Designing a minibinder against a bacterial EndoU nuclease domain

A protein surface that mixes flexible lysine and arginine side chains with exposed backbone and aromatic rings poses an awkward chemical problem. A binder must replace the water around the polar groups with suitable partners while fitting closely against the nonpolar ones. Such a site, on an EndoU nuclease domain-containing protein from Lactobacillales, was the target of a 93-residue minibinder. All structures and binding effects described here were computed, not measured.

Target sequence: MDSQKLLSWRDPNYTAKFNHYILEEGINPITLEPATAEEIQTAEWYNHIHPITETLSWGTALYSAYVGYNQYYNKPYTTIPEAIGKGKDWIKGKIPSVGSQPVVEVKTYTMDDLANLKHTENFTEKSKIHIFEGDLNRRGQAGGYHYDMVEGTSGNVIEGTKGVLNDTGVYEAKVEVDGIPKKANGGYSTFFPDNMSPQEVVDAINEAYEIRQFKVKTRNTYEGFSKNGMKITMYLDSDEKIISAFPSKE

Starting binder sequence: MVTLEVIVDPEGLNGKDELDVIDLVKNIASMFGFDVETEYTDTPETIIKLTPSEELLRRVPLSAREIVERKEEAMEELAELLGVDFDLEIKES

The two are predicted to dock like this:
Amino acid sequence: MDSQKLLSWRDPNYTAKFNHYILEEGINPITLEPATAEEIQTAEWYNHIHPITETLSWGTALYSAYVGYNQYYNKPYTTIPEAIGKGKDWIKGKIPSVGSQPVVEVKTYTMDDLANLKHTENFTEKSKIHIFEGDLNRRGQAGGYHYDMVEGTSGNVIEGTKGVLNDTGVYEAKVEVDGIPKKANGGYSTFFPDNMSPQEVVDAINEAYEIRQFKVKTRNTYEGFSKNGMKITMYLDSDEKIISAFPSKE
Amino acid sequence: MVTLEVIVDPEGLNGKDELDVIDLVKNIASMFGFDVETEYTDTPETIIKLTPSEELLRRVPLSAREIVERKEEAMEELAELLGVDFDLEIKES
Repeated sequence: MDSQKLLSWRDPNYTAKFNHYILEEGINPITLEPATAEEIQTAEWYNHIHPITETLSWGTALYSAYVGYNQYYNKPYTTIPEAIGKGKDWIKGKIPSVGSQPVVEVKTYTMDDLANLKHTENFTEKSKIHIFEGDLNRRGQAGGYHYDMVEGTSGNVIEGTKGVLNDTGVYEAKVEVDGIPKKANGGYSTFFPDNMSPQEVVDAINEAYEIRQFKVKTRNTYEGFSKNGMKITMYLDSDEKIISAFPSKE
Repeated sequence: MVTLEVIVDPEGLNGKDELDVIDLVKNIASMFGFDVETEYTDTPETIIKLTPSEELLRRVPLSAREIVERKEEAMEELAELLGVDFDLEIKES
């Protein structure tokens, strides 16, 4: 029987209000007695782990926790990035072309050209698929696809999303694999120049691999350069085999 | 046992430093009473496993599943706040 004037069992915010009375008023709102040490400790833990229901601004709560955590552990984080909570805007700058007719692109290479690639001893079998065809991870998410000149791949550039080419012909474009849009990196992959053959792509990756340097603050990321100066990022497995590789725009 | 897997793919980091993002997830989760384990895979992905500690389970009037589901929602908000993509998966043993 609920005879309490301070708090009802039927209150939809019962637990939060109960803990507020314990911590702020020092009173159990059901018994009307002073809060016990155990009740105070329980209420403190509840407030600590109940951020979803009590947090009106995750950004502010995360900022305060981040700053407090760093001060407690004396870690050298000097700023919280302004990009926290902002994310990158999706690029929608598709410009209608003159002539407006659909352009049927004829790709120069075939799946047989991929099957005949040489000098792939530093690559895993899956990495060749990941780079040249794209794939789905075990959770069904699209990834990879860094070369767009092979006909019949599961991966495709999404029409109208091809970005501006840099001085070496590297570009970004949105990707889908088996009709599933890539979500990572805003949906974009960075592509080797269309004027390279698949074998030239493999050779460039091997050149970067031979002079690879570990990228600090990563688990398994390496960077190197091809002989013509293209910066190539690689992810390696524990046997130092290439599991993915792609060019840098810069 | 109920565990939240936070899966970090370096391609989903939108220019953020991978280990800094991983450390942030681990530190926040530990602060809120989770046991944290990290699994490095033979893929580019890193798996951060978040399990409610025994002390958290004793102190909070929620099931392990309810605690983990709320942490999953918090991690989705953290991902949006940071501008990164996490893949999130709840596992029961």

Each candidate was made from the working design, the best so far, and compared with it.

The first candidate carried Glu18Arg in the binder's first helix, where the glutamate hydrogen-bonded to the backbone of target Arg219. Put simply, the mutation was predicted to make the binder stick less tightly, and it was dropped. No reliable pose emerged, but a cation plausibly suited the neighbourhood of target Lys217 and Arg219 poorly.

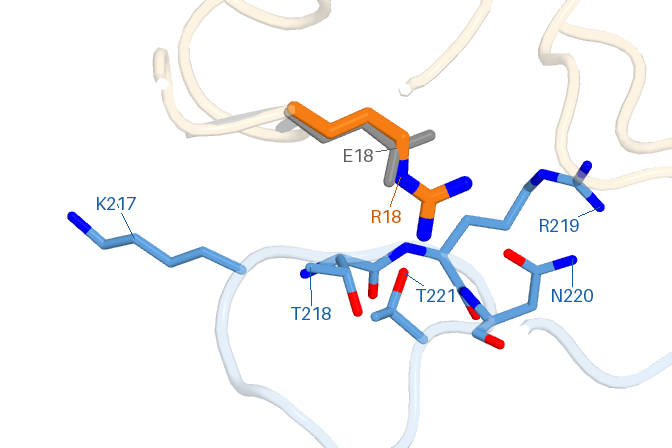
Glu18Arg overlaid on the earlier pose near target Lys217 and Arg219, with the old side chain gray, the new one orange and target residues blue. In every panel, a dashed line is a polar contact in that particular model; some don't hold up in repeat predictions, and the text doesn't count them.

Arg59Ile changed a residue in the second helix that had no consistent target contact. On this prediction, binding would be about the same, and the working design stood. The variant's placement was uncertain, so little could be inferred about the isoleucine.

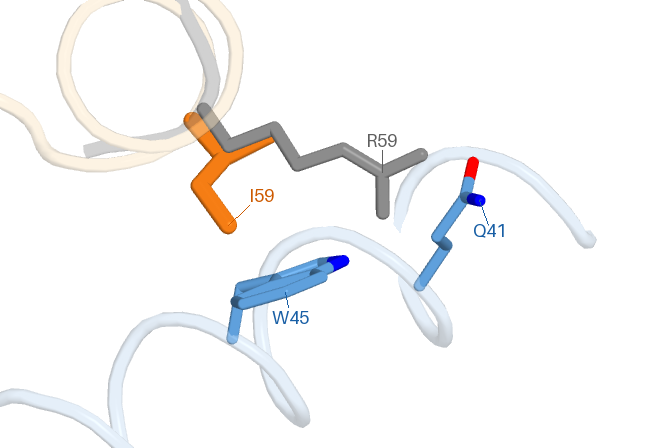
Arg59Ile overlaid on the earlier pose, with target Gln41 and Trp45.

Glu18Ser/Asn27Ser combined two first-helix mutations: Glu18 bonded to the target's Arg219 backbone, while Asn27 had no stable partner. The predicted advantage went to the working design. The variant could not be placed reliably. Serine may have been too short to keep the glutamate's bond, although the two mutations were not separated.

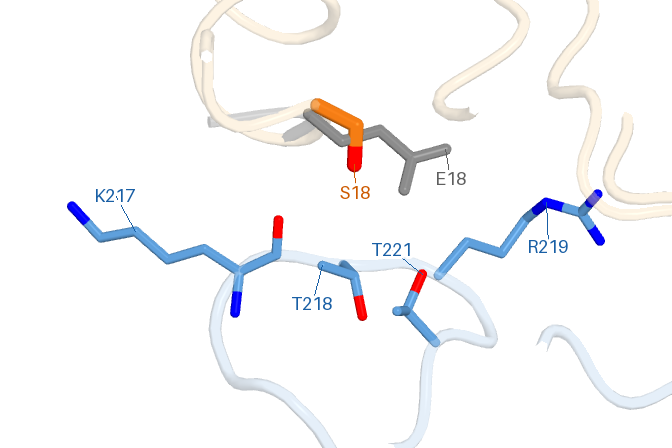
Glu18Ser overlaid on the earlier pose, with target Lys217, Thr218 and Arg219.

Asp85Trp replaced a loop residue that only grazed target Lys183, Ala184 and Asn185. Predicted binding improved, and this became the working design. The tryptophan lay against Lys183 and Ala184, and in the shifted pose binder Glu18 gained a backbone hydrogen bond with target Lys217. The broad ring probably covered nonpolar surface that aspartate could not use.

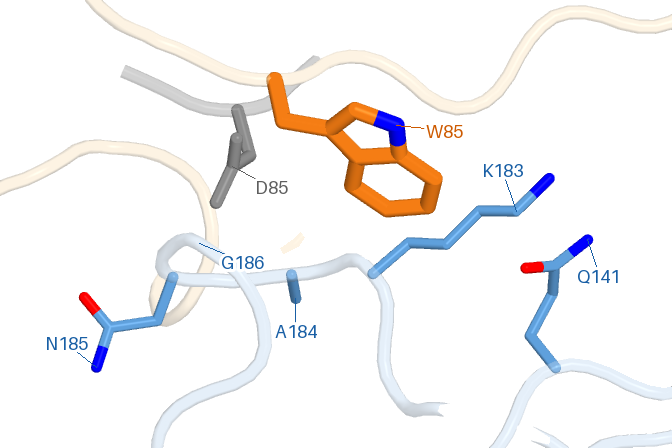
Asp85Trp with target Gln141, Lys183, Ala184 and Asn185.

Asp17Gln altered a loop residue resting against target Lys217. The binder bearing it underperformed the working design in the prediction and was set aside. Glutamine still touched Lys217, and the altered pose even added contacts, from binder Leu19 to target Arg219 and binder Glu89 to target Arg138. Losing a negative charge beside the lysine may have outweighed them.

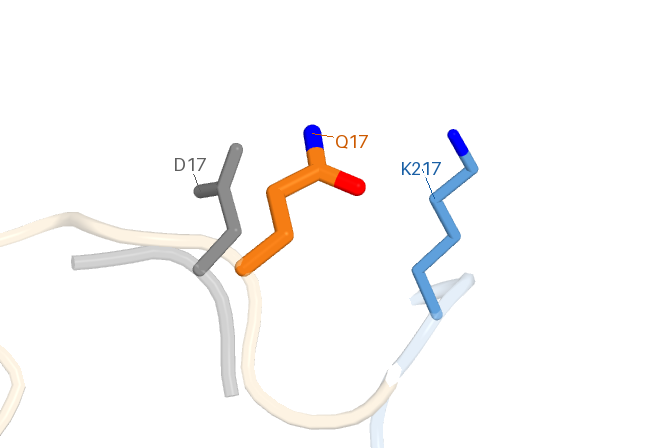
Asp17Gln with target Lys217.

Next came Glu11Tyr/Glu80Phe. Glu11, in a binder loop, formed a salt bridge with target Lys182, shared a backbone hydrogen bond with Asn185 and packed against Tyr235 and Phe246; Glu80, in the third helix, had no regular contact. The model suggested much lower affinity, and the pair was discarded. No dependable pose was found. Loss of the salt bridge was a likely cause, though Phe80 could have contributed.

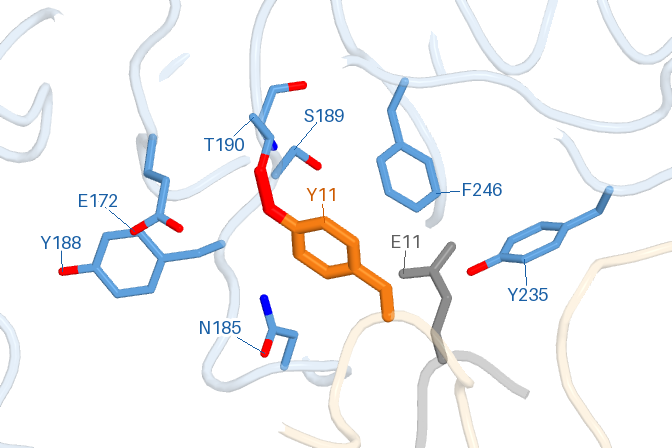
Glu11Tyr with target Asn185, Tyr188, Tyr235 and Phe246.

Glu11Lys/Asp20Asn/Arg59Glu involved the same Glu11, the non-contacting Arg59, and first-helix Asp20, which paired with target Lys217 and touched Trp58. In plain terms, this binder was expected to stick far less tightly, and it was not kept. Its pose was unresolved. Removing the acidic partners of both Lys182 and Lys217 offered a reasonable explanation, without showing which mutation mattered most.

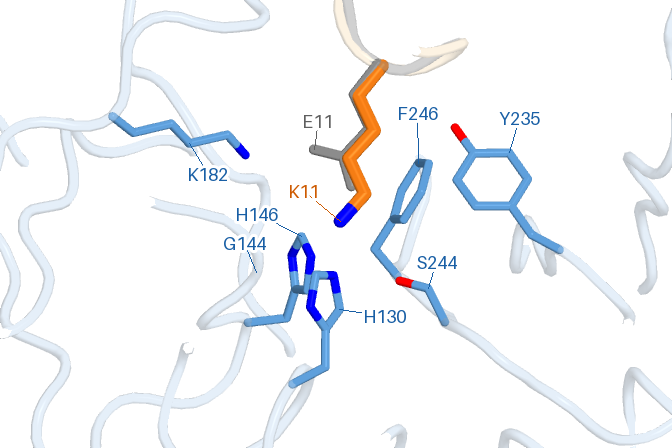
Glu11Lys overlaid on the earlier pose, with target His146, Lys182, Tyr235 and Phe246.

Pro44Val changed a loop residue that packed against target Tyr235 and Ile243 and hydrogen-bonded through its backbone to Arg219. By this prediction binding would be stronger, so the mutation was carried forward. Valine kept the same partners in a shifted pose, leaving the gain unexplained by contacts alone. Releasing proline's backbone constraint may have let the loop settle better.

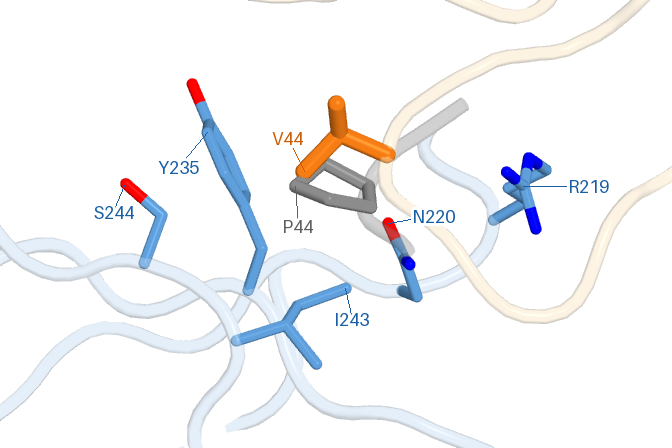
Pro44Val with target Arg219, Tyr235 and Ile243.

Glu18Arg was then tried in this background, where Glu18 bonded to the backbones of target Lys217 and Arg219 and lay against Thr218. The computed comparison heavily favored the working design, which was retained. Again there was no trustworthy pose, consistent with this basic loop preferring an acidic neighbour.

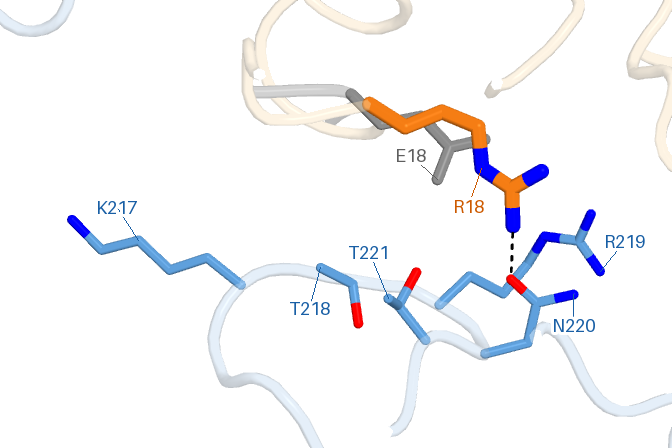
Glu18Arg with target Lys217, Thr218, Arg219 and Asn220.

Leu19Arg/Phe34Gln/Leu78Val spanned the first helix, second strand and third helix. Leu19 packed against target Lys217 and Thr218 and made a backbone hydrogen bond with Lys217; Phe34 and Leu78 merely brushed target Tyr72 and Ser64, respectively. Predicted binding deteriorated sharply, and the set was rejected. In the new pose Arg19 kept the Lys217 contacts but lost Thr218, Gln34 had no steady partner, and Val78 skimmed Ala65. A long cation may have fitted the loop badly, or the other mutations may have loosened the binder's own packing.

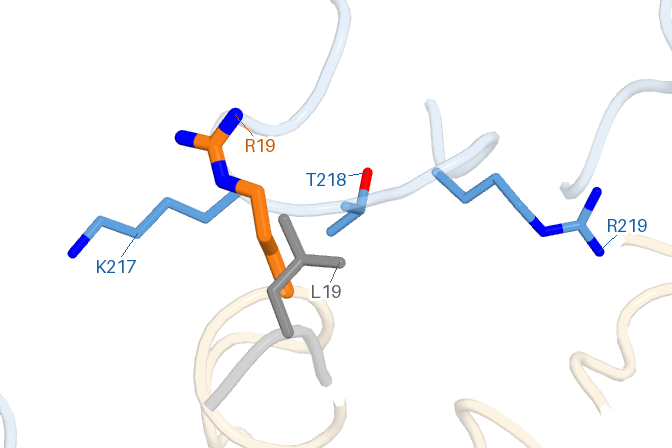
Leu19Arg with target Lys217, Thr218 and Arg219.

Leu19Trp changed that leucine alone, at its seat against target Lys217 and Thr218. This binder was predicted to fall far behind the working design and went no further. Tryptophan kept those contacts, reached Arg219 and hydrogen-bonded to the Thr218 backbone. However, the pose moved, and binder Glu11 left target Tyr235 while binder Glu80 met target Lys88. Like arginine, tryptophan may have been too large here to preserve the fit elsewhere.

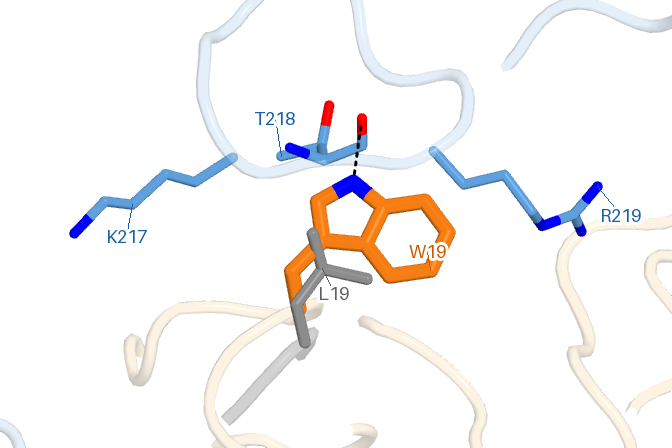
Leu19Trp with target Lys217, Thr218 and Arg219.

Asn27Tyr enlarged a first-helix residue that lightly touched target Ile49. The model left affinity about where it was, and the working design stayed. With the binder repositioned, tyrosine hydrogen-bonded to target Trp45 and packed against it and Ile49. These added contacts evidently brought no net predicted benefit.

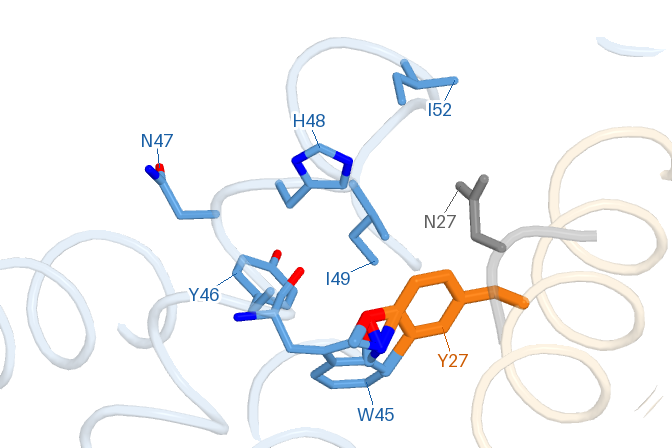
Asn27Tyr with target Trp45, Tyr46 and Ile49.

Leu81Phe replaced a third-helix residue lying against target Tyr63. Simply stated, the binder was expected to stick much as before, and the mutation was not adopted. The pose shifted and phenylalanine only grazed target Ala61, suggesting that the Tyr63 contact was dispensable.

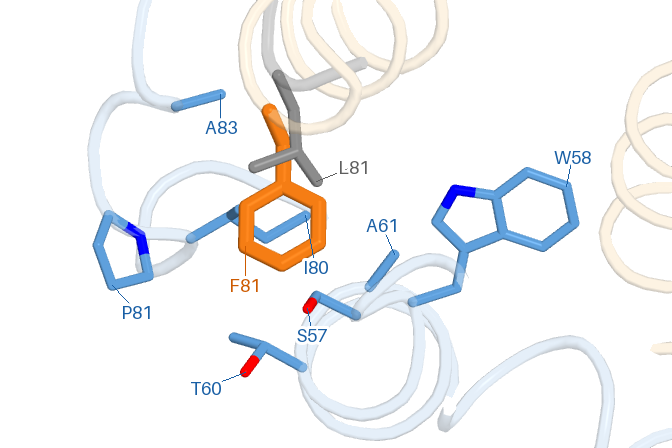
Leu81Phe with target Trp58, Thr60 and Ala61.

Lys16Tyr/Glu55Met/Leu78Phe followed. Loop residue Lys16 packed against target Leu56 and Trp90, second-helix Glu55 had no lasting contact, and Leu78 brushed target Ser64. On this prediction binding would strengthen, and all three mutations entered the working design. Phe78 packed against target Ala61, neither Tyr16 nor Met55 had a steady partner, and the shifted pose cost binder Glu11 its backbone bond to target Asn185. Better nonpolar packing was possible, but no single mutation could be credited.

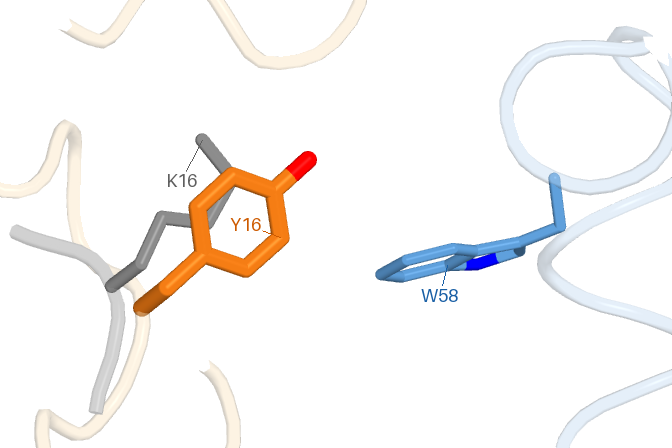
Lys16Tyr with target Trp58, the old binder overlaid on the new pose.

Glu5Asn/Asp42Asn neutralized two acids. First-strand Glu5 formed a salt bridge with target Arg138, and loop residue Asp42 hydrogen-bonded to the side chain and backbone of target Ser238. The predicted advantage went to the variant, which became the working design. In an adjusted pose, Asn5 had no stable contact and Asn42 kept the Ser238 bonds. Removing charge near target Asp237 may have helped, though neither mutation was tested alone.

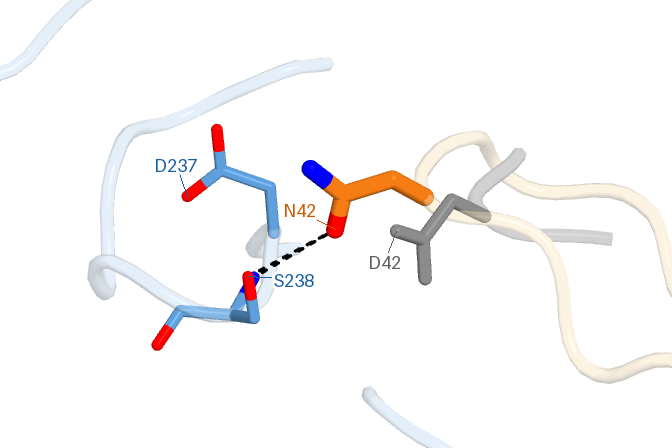
Asp42Asn with target Asp237 and Ser238.

Pro10Arg changed a loop residue that rested on target Tyr235. Computed binding deteriorated greatly, and the proline was retained. No credible pose was obtained. A long, charged side chain probably could not reproduce proline's compact fit against the ring or its restraint of the loop.

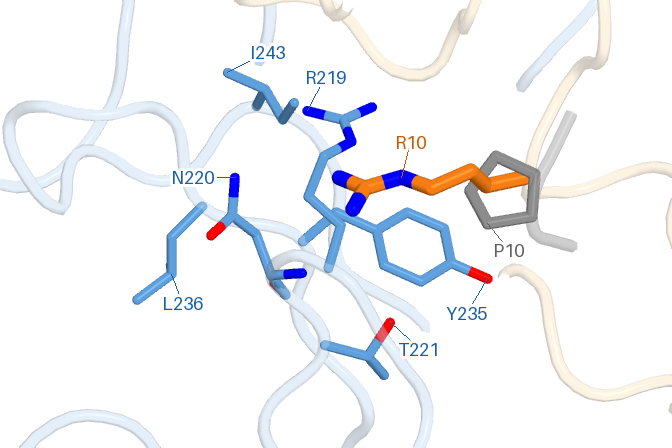
Pro10Arg with target Arg219, Tyr235 and Ile243.

Pro61Tyr altered a loop residue with no persistent target contact. The binder bearing it did far worse than the working design in the prediction and was discarded. It had no reliable pose, and direct contacts did not explain the loss; the proline may have shaped the binder's own loop.

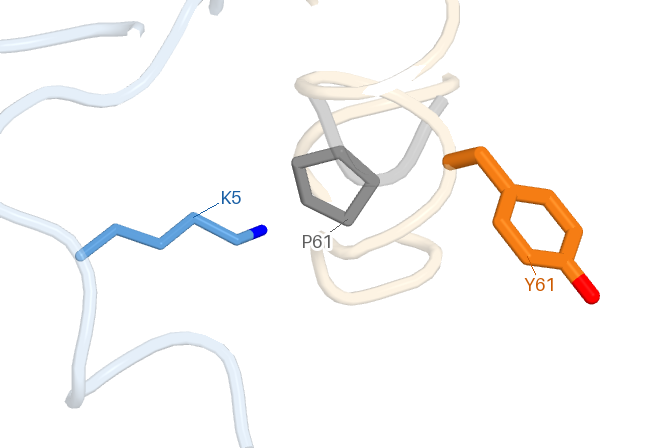
Pro61Tyr overlaid on the earlier pose, with target Lys5.

The best design overall thus carried Glu5Asn/Lys16Tyr/Asp42Asn/Pro44Val/Glu55Met/Leu78Phe/Asp85Trp. Its interface was modelled with confidence, and it was predicted to bind far better than the starting binder.

Final binder sequence: MVTLNVIVDPEGLNGYDELDVIDLVKNIASMFGFDVETEYTNTVETIIKLTPSEMLLRRVPLSAREIVERKEEAMEEFAELLGVWFDLEIKES

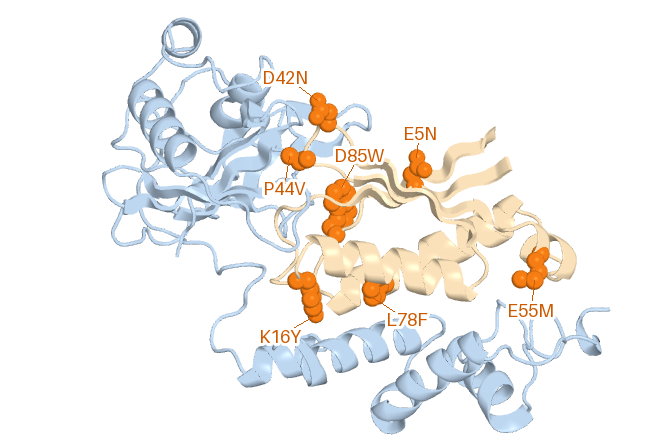
The final complex, with the target pale blue, the binder pale orange and side chains that differ from the start as orange spheres.

The predictions favored a binder that met the target's basic residues with well-placed acids: Glu11 at target Lys182, and Asp17, Glu18 and Asp20 along the loop bearing target Lys217 and Arg219. Binder residues 40 to 46 engaged Arg219, largely through their backbone, while Glu45 and Asp87 paired with target Arg139, although those two acids were never varied. Charge was not needed everywhere, since neutral Asn42 served at target Ser238.

Among nonpolar groups, the predictions favored compact Pro10 and Val44 against target Tyr235, a leucine-sized residue at binder position 19, and the broad ring of Trp85 over target Lys183 and Ala184. In the final model, binder Leu56, Val60 and Leu62 also gathered around target Trp9, and Met55 reached target Thr31. The predictions argued against positive charge at binder positions 10 and 18, and probably 11, against extra bulk at 19, and against tyrosine in place of Pro61. Additional contacts alone were no guarantee of better predicted binding.